A minibinder against a Hyphomicrobiales N-acetyltransferase

The binder covered a mostly helical surface of an N-acetyltransferase from Hyphomicrobiales. Two helical stretches of the target presented prolines, leucines and a tyrosine among charged side chains, with a loop and the start of a strand at one edge. Every structure and outcome described here is a computational prediction, and none comes from an assay.

The target sequence: MPIKSLTGCYQMFSLRRGRPDDLPTIYRLERLYIETMEPLQLQKWLSALERHLQQWVEDLPRTITVEQLDQPLGYLFWEREDDTAILASVNVDPGYRRRGIATTLLVRFEHEAAAAGCLDLELSCLPQNPARRLYESLGYIYDREETPYVVLRKKVLAPK

The starting binder, 87 residues long: MSDFKEKYAELLSGKNGISPASVVLLLIKLGDEIMEDFEKAFKNDSPESEKNLDKLIKKLEEKGDEVPDSQKDTYEKLLKALKKMKK

Predicted structure:
């Protein structure tokens, strides 16, 4: 006879600036994405691992990490090109999906881009990536194709 | 009590001539077990932290012959910094 687990367990997530100690989590989740969503790119991605790690360090000032009890559970990092804030990556630990964490990260990204003076937000994803529905629900609109990816864009709203 | 979290941040700050990218690359190349031990050594300040640090240092020493030439400088600096944390 299964015993009902306790209900109402309170979970608190906090956002913070990315730190170098997030790199193992970033590596694990970036690799998981490649292995599951773009497996044909895995060997090429691994051959460029040092370059990826260097870029992740450079992006730490624009990295938003979500954590619970000092455990990194997800992150978003973005890059600036002229007046455009480009979402370079967003990932959430698979055991913590469907809890609004990705939405929280994306909303914070938009606020950071606005505070930095960016005029536009841009991201790309595979057309079949389930995250595309989330981006579209947040107001991102198809802009162009960069095969095999679609590029979505959104205007930055002025901070209030 | 130990301030391992602060020592971890300093280790990966780049100030000691040790790039965070280079450290993580080295750990990845030495294997998933080494990466897990590195994270455990710095997960929290507890009585287990010093034991986990000792275990990490021992494993790194055992793998010294497996370190690629291009990463030997990072390896030596990391090992030196970890041993210094025990003092």

The binder's second helix lay across this surface, with Pro20, Ala21, Val24, Leu25 and Ile28 against a patch that included the target's Leu23, Tyr27, Leu49 and Leu53. From the binder's first helix, Tyr8 and Leu12 met the target's Asp21, and Lys5 paired with its Asp70. The third helix rested Met35 and Glu39 on the target's Pro24. Each mutant of the binder was compared with the best design so far, called the reference.

The predicted grip of the K5N/L12M mutant on the target neither tightened nor loosened, and the starting design remained the reference. Asn5 gave up the salt bridge to the target's Asp70, but also the nearby like charge of its Arg19, so loss and relief may have offset each other. Met12 kept leucine's contact with the target's Pro20 but not with Asp21.

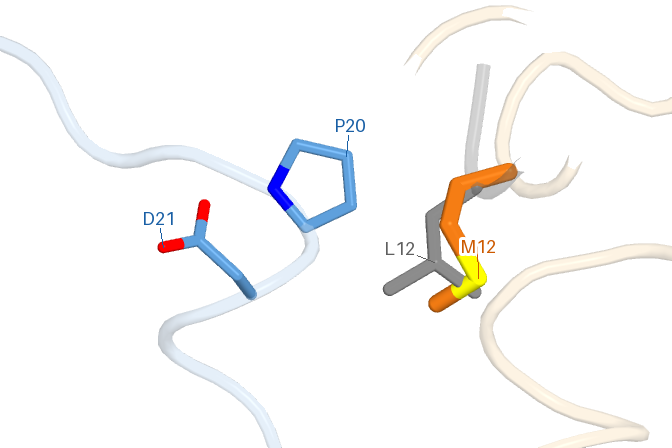
L12M beside the target's Pro20 and Asp21, with the old side chain gray, the new one orange and target residues blue. Dashes in these pictures mark polar contacts in a single prediction; only those that persist from model to model count as bonds in the text.

For Y8F/L12Q, no real effect on affinity was expected, and the reference stood. Phe8 lay against the target's Asp21 as tyrosine had, suggesting that the hydroxyl was dispensable. Gln12, though polar, still rested on the target's Pro20, while losing Asp21.

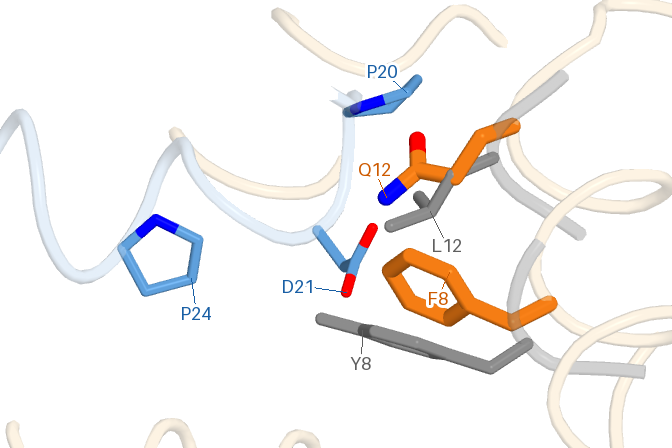
L12Q and Y8F with the target's Pro20, Asp21 and Pro24.

Bearing S19P/I28V, the binder was predicted to bind more strongly, and this mutant became the reference. Val28, one carbon smaller than isoleucine, still met the target's Tyr27 and Leu49. Position 19 made no lasting contact before or after, though proline might stiffen the loop entering the second helix. The binder's Leu12 shifted from the target's Pro20 to Pro24, and the binder's Pro20 traded the target's Val57 for Leu23. The gain could not be assigned to either mutation alone.

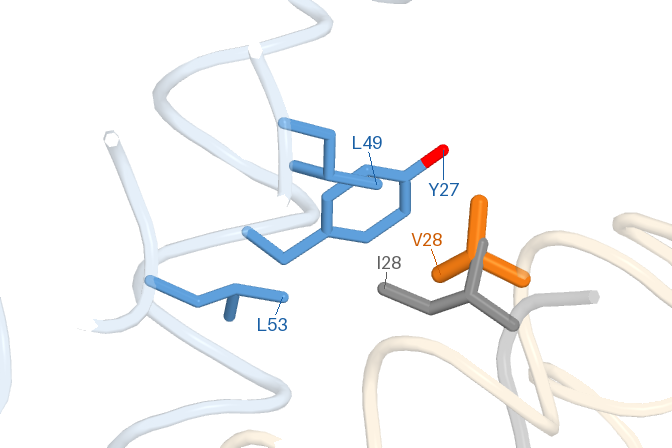
I28V with the target's Tyr27, Leu49 and Leu53.

The modelled grip of K5V/K43Y loosened, so it was set aside. Short, uncharged Val5 only grazed the target's Asp70, where lysine had formed a salt bridge. In the loop after the third helix, Tyr43 exchanged a backbone hydrogen bond with the target's Gln71 for a hydrogen bond to Thr25 and contact with Pro72. The lost bridge was an uncertain explanation, since the Asn5 mutant had managed without it.

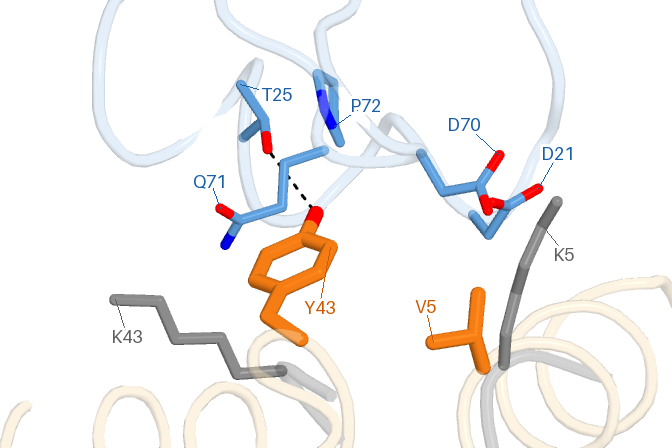
K43Y and K5V with the target's Asp21, Thr25, Asp70, Gln71 and Pro72.

The computed effect of K29T/D32E/D69E on affinity was beneficial, and all three mutations were carried forward. Glu32, at the start of the third helix, kept aspartate's salt bridge to the target's Arg31 and added a hydrogen bond to Tyr27, plausibly through its longer reach. That was the visible gain, but the binder's positions 29 and 69, which had no steady target contact, could have contributed indirectly.

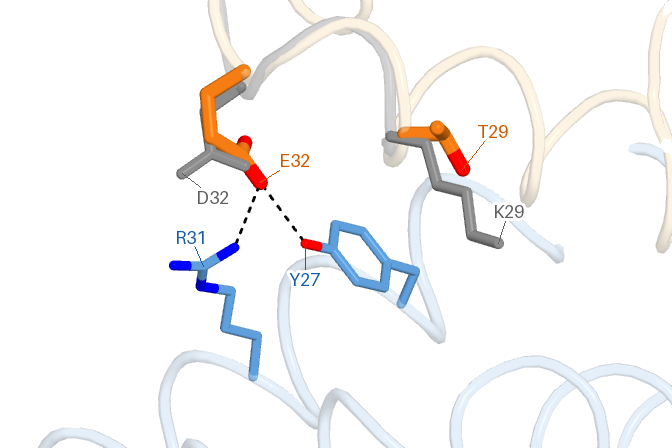
D32E and K29T with the target's Tyr27 and Arg31.

With K5R/S13Y/L25N, the binder was predicted to bind far less strongly, and the reference was kept. Leu25 had spanned the target's Leu49, Glu50 and Leu53, whereas Asn25 reached only Leu53, putting a polar amide on a largely hydrophobic patch. Arg5 left the target's Asp70 for a salt bridge with Asp21, near the like charges of Arg16 and Arg19. Either change could have outweighed Tyr13's fuller contact with the target's Pro20.

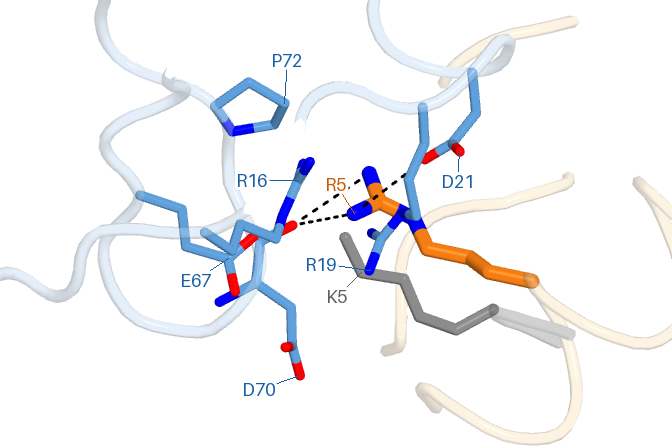
K5R, with the old binder laid onto the new pose, among the target's Arg16, Arg19, Asp21 and Asp70.

The predicted grip of S49N/A81V tightened, making it the new reference. These positions, in the binder's fourth and fifth helices, had no steady contact with the target before or after. Elsewhere, the binder's Lys43 gained a hydrogen bond to the target's Thr25 and contact with Pro72, while approaching the like charge of Arg28. A subtle change in the binder's fold was possible, but the contacts did not show how the mutations acted.

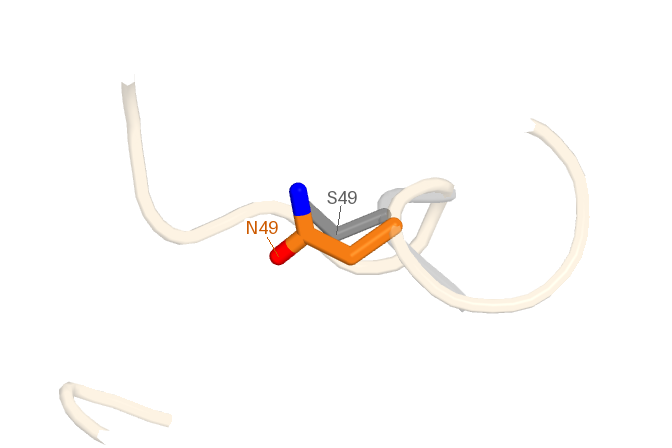
S49N, with no target residue close enough to be drawn.

For L12Y/E39I, the expected effect on affinity was strongly detrimental, and neither mutation was kept. Tyr12 touched the target's Pro20 in place of leucine's partners, Asp21 and Pro24. Ile39 settled on the target's Pro24, which glutamate had only brushed, while the binder's Glu32 and Lys43 lost their hydrogen bonds. Since methionine and glutamine had been tolerated at position 12, a rigid ring may have been harder to accommodate.

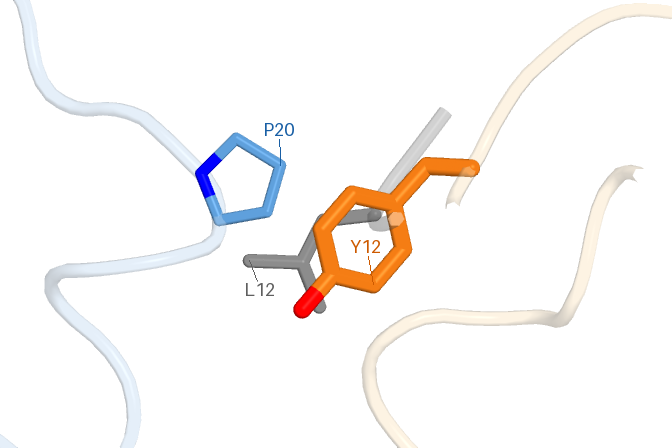
L12Y near the target's Pro20, with the old binder laid onto the new pose.

Bearing V28L/E32D/F38E, the binder was modelled as binding much less strongly, and the reference stayed. Leu28 met the same target residues as valine, Tyr27 and Leu49, but Asp32 made neither the hydrogen bond to Tyr27 nor the salt bridge to Arg31. The binder's Phe38 had made no steady target contact and may have supported its own core, which a charged glutamate would suit poorly.

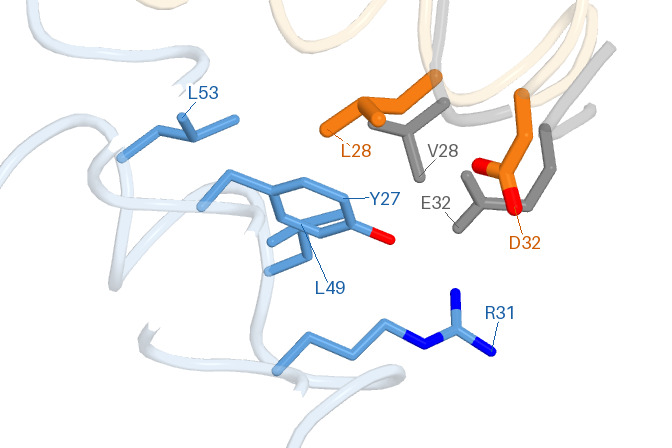
V28L and E32D with the target's Tyr27, Arg31, Leu49 and Leu53.

The computed grip of Y8I/E39Y loosened sharply, and it was dropped. Ile8 lost the contact that both aromatic side chains had made with the target's Asp21. Tyr39 spread over the target's Pro24, Thr25 and Arg28, while the binder's Lys43 lost its hold on Thr25 and Pro72, perhaps crowded out by the ring. Covering more surface at one position had not ensured a better prediction.

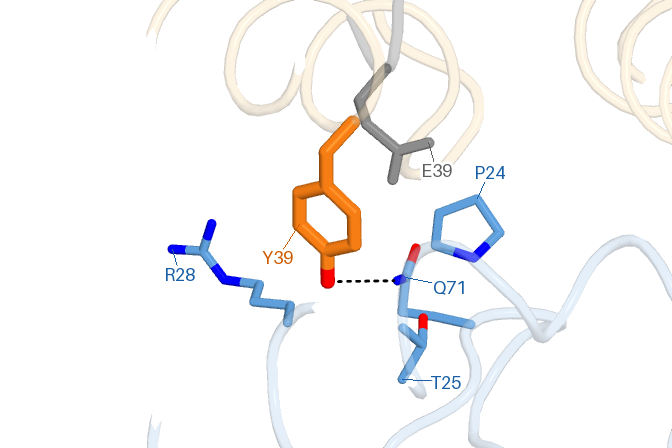
E39Y with the target's Pro24, Thr25, Arg28 and Gln71.

The predicted effect of V28I/T29K, which restored two starting residues, was detrimental, so Val28 and Thr29 stayed. Ile28 still touched the target's Tyr27 and Leu49, and Lys29 had no steady partner. However, the binder's Pro20 lost the target's Leu23, and Glu32 and Lys43 of the binder lost their hydrogen bonds. Together with the S19P/I28V result, this suggested that valine seated the helix better, although Lys29 could have shared the blame.

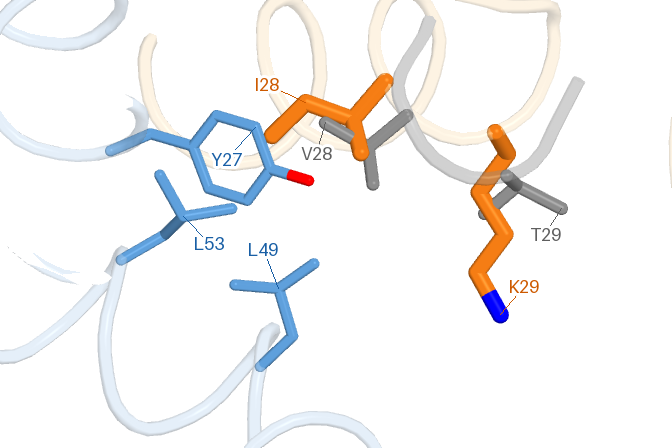
V28I and T29K with the target's Tyr27, Leu49 and Leu53.

With Y8M/A9L/A21V, the binder was expected to bind far less strongly, leaving the reference unchanged. Each new side chain reached further: Met8 added the target's Pro24, Leu9 lay on its Arg19 and Asp21, and Val21 added its Gln54 to Leu53. Yet the binder's Pro20 came off the target's Pro20 and Leu23, and the binder's Lys5 switched from the target's Asp70 to Asp21. The combined changes may have pushed the helices out of position.

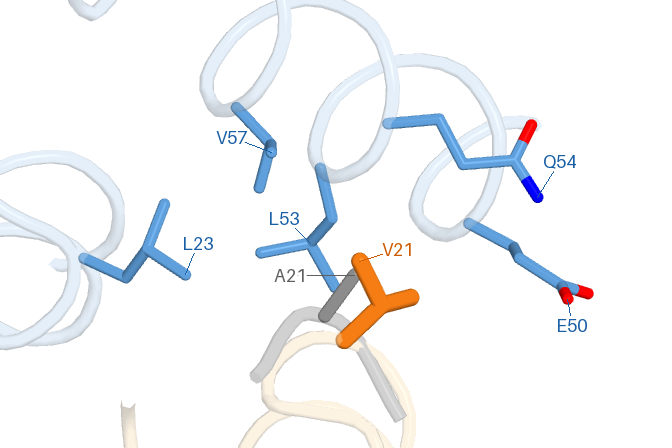
A21V with the target's Leu23, Glu50, Leu53, Gln54 and Val57.

The predicted grip of L25A/E39F weakened greatly, and it was rejected. No reliable bound structure emerged, so new contacts could not be read. Alanine would be too short to replace leucine across the target's Leu49, Glu50 and Leu53, an inference consistent with the Asn25 mutant. Phe39 could also have contributed, as the other mutants with hydrophobic or aromatic residues there had fared badly.

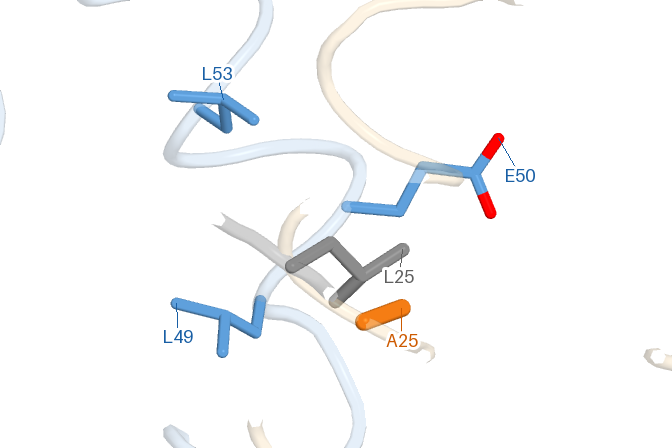
L25A with the target's Leu49, Glu50 and Leu53.

For K5Y/V28G/N44S, the computed effect on affinity was severely detrimental, and the reference held. The model could not place this binder with confidence. In the reference, Lys5 had paired with the target's Asp70, Val28 had covered its Tyr27 and Leu49, and Asn44 had hydrogen bonded to its Gln71. Glycine was a plausible culprit, since it removes a side chain and tends to destabilize helices.

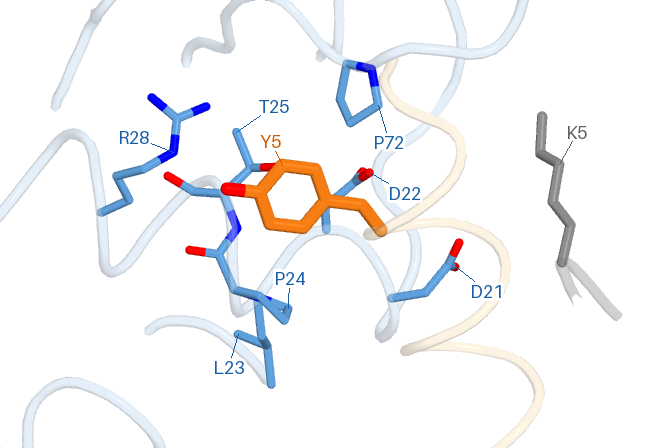
K5Y, with the mutant laid onto the earlier design's pose, near the target's Asp21, Pro24 and Thr25.

Bearing A21E/E32D/N44P, the binder was predicted to bind with about the same strength, and it did not replace the reference. Glu21 touched the target's Val57 as well as Leu53. Asp32 kept the salt bridge to the target's Arg31 without the Tyr27 hydrogen bond, and Pro44 rested against its Gln71 instead of hydrogen bonding. The binder's Lys43 also let go of the target's Thr25. These hydrogen bonds therefore seemed dispensable, unless new contacts had compensated.

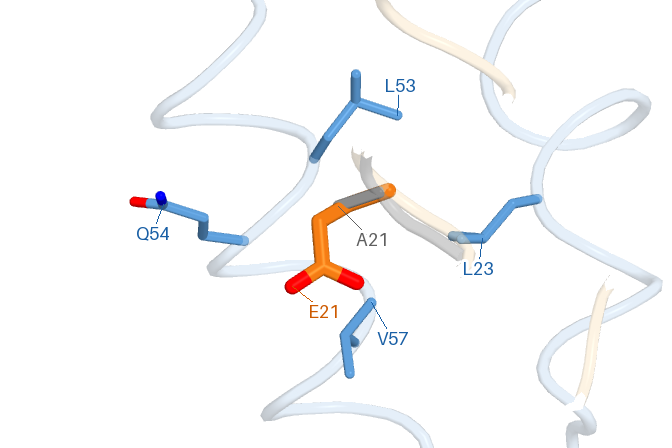
A21E with the target's Leu23, Leu53, Gln54 and Val57.

The modelled grip of P20M/E39S loosened markedly, and it was discarded. Met20 kept proline's contacts with the target's Pro20 and Leu23 and added Pro24, while Ser39, like glutamate, only skimmed Pro24. Meanwhile, the binder's Ala21 lost the target's Leu53, and the binder's Leu12 lost the target's Pro24. Proline's compact ring may have helped to start and position the second helix, though losing Glu39 could also have mattered.

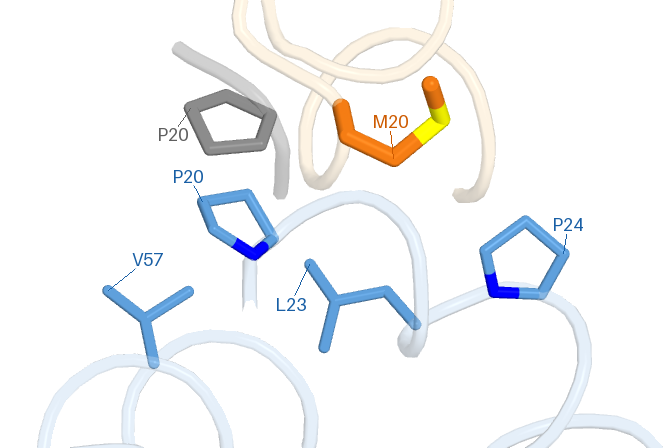
P20M with the target's Pro20, Leu23, Pro24 and Val57.

The expected effect of A21E/V28K/E32K on affinity was strongly detrimental, and none was adopted. No trustworthy pose was obtained. Glu21 had been tolerated earlier, which pointed toward the lysines. Lys28 would bring a charge to the target's Tyr27 and Leu49, and Lys32 would replace attraction to its Arg31 with repulsion.

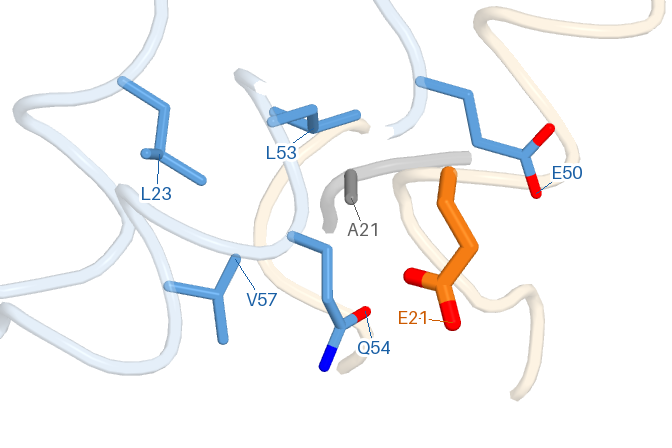
A21E with the target's Leu23, Glu50, Leu53, Gln54 and Val57.

The best design overall carried S19P/I28V/K29T/D32E/S49N/D69E/A81V. It was predicted to bind far more strongly than the starting design, with a confidently modelled interface.

Its sequence: MSDFKEKYAELLSGKNGIPPASVVLLLVTLGEEIMEDFEKAFKNDSPENEKNLDKLIKKLEEKGDEVPESQKDTYEKLLKVLKKMKK

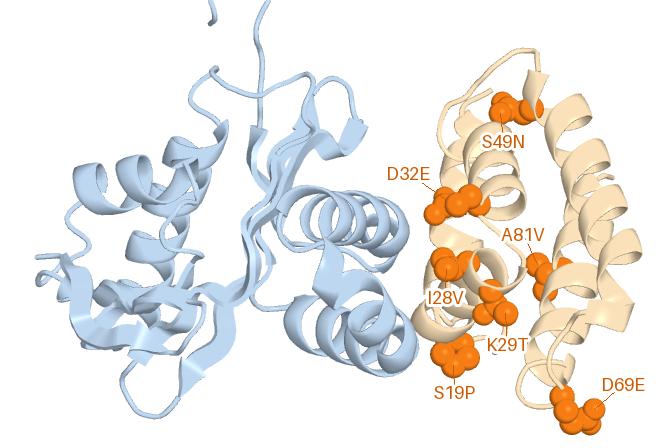
The final complex, with the target pale blue, the binder pale orange and side chains that differ from the start as orange spheres.

Although no mutation was tested alone, the predictions favored a binder whose second helix fitted closely on the target's hydrophobic patch. That meant proline at binder position 20 against the target's Pro20 and Leu23, valine at 24 against Pro24 and Leu53, leucine at 25 across Leu49, Glu50 and Leu53, and a compact valine at 28 against Tyr27 and Leu49. Binder position 21, beside the target's Leu53, accepted alanine or glutamate.

Around that patch, the predictions favored an acidic residue at binder position 32 facing the target's Arg31, with glutamate also able to reach Tyr27. They favored an aromatic ring at 8 against the target's Asp21 and a nonaromatic side chain such as leucine at 12. The binder's Lys5, Lys43 and Asn44 supplied polar contacts to the target's Asp70, Thr25 and Gln71, respectively, that appeared more negotiable. The changes to avoid were a small or polar residue at 25, glycine or a charge at 28, and a positive charge at 32. Replacing the binder's Pro20 or Phe38 also looked risky, as did replacing Glu39, which hardly touched the target yet was never changed without a large predicted loss.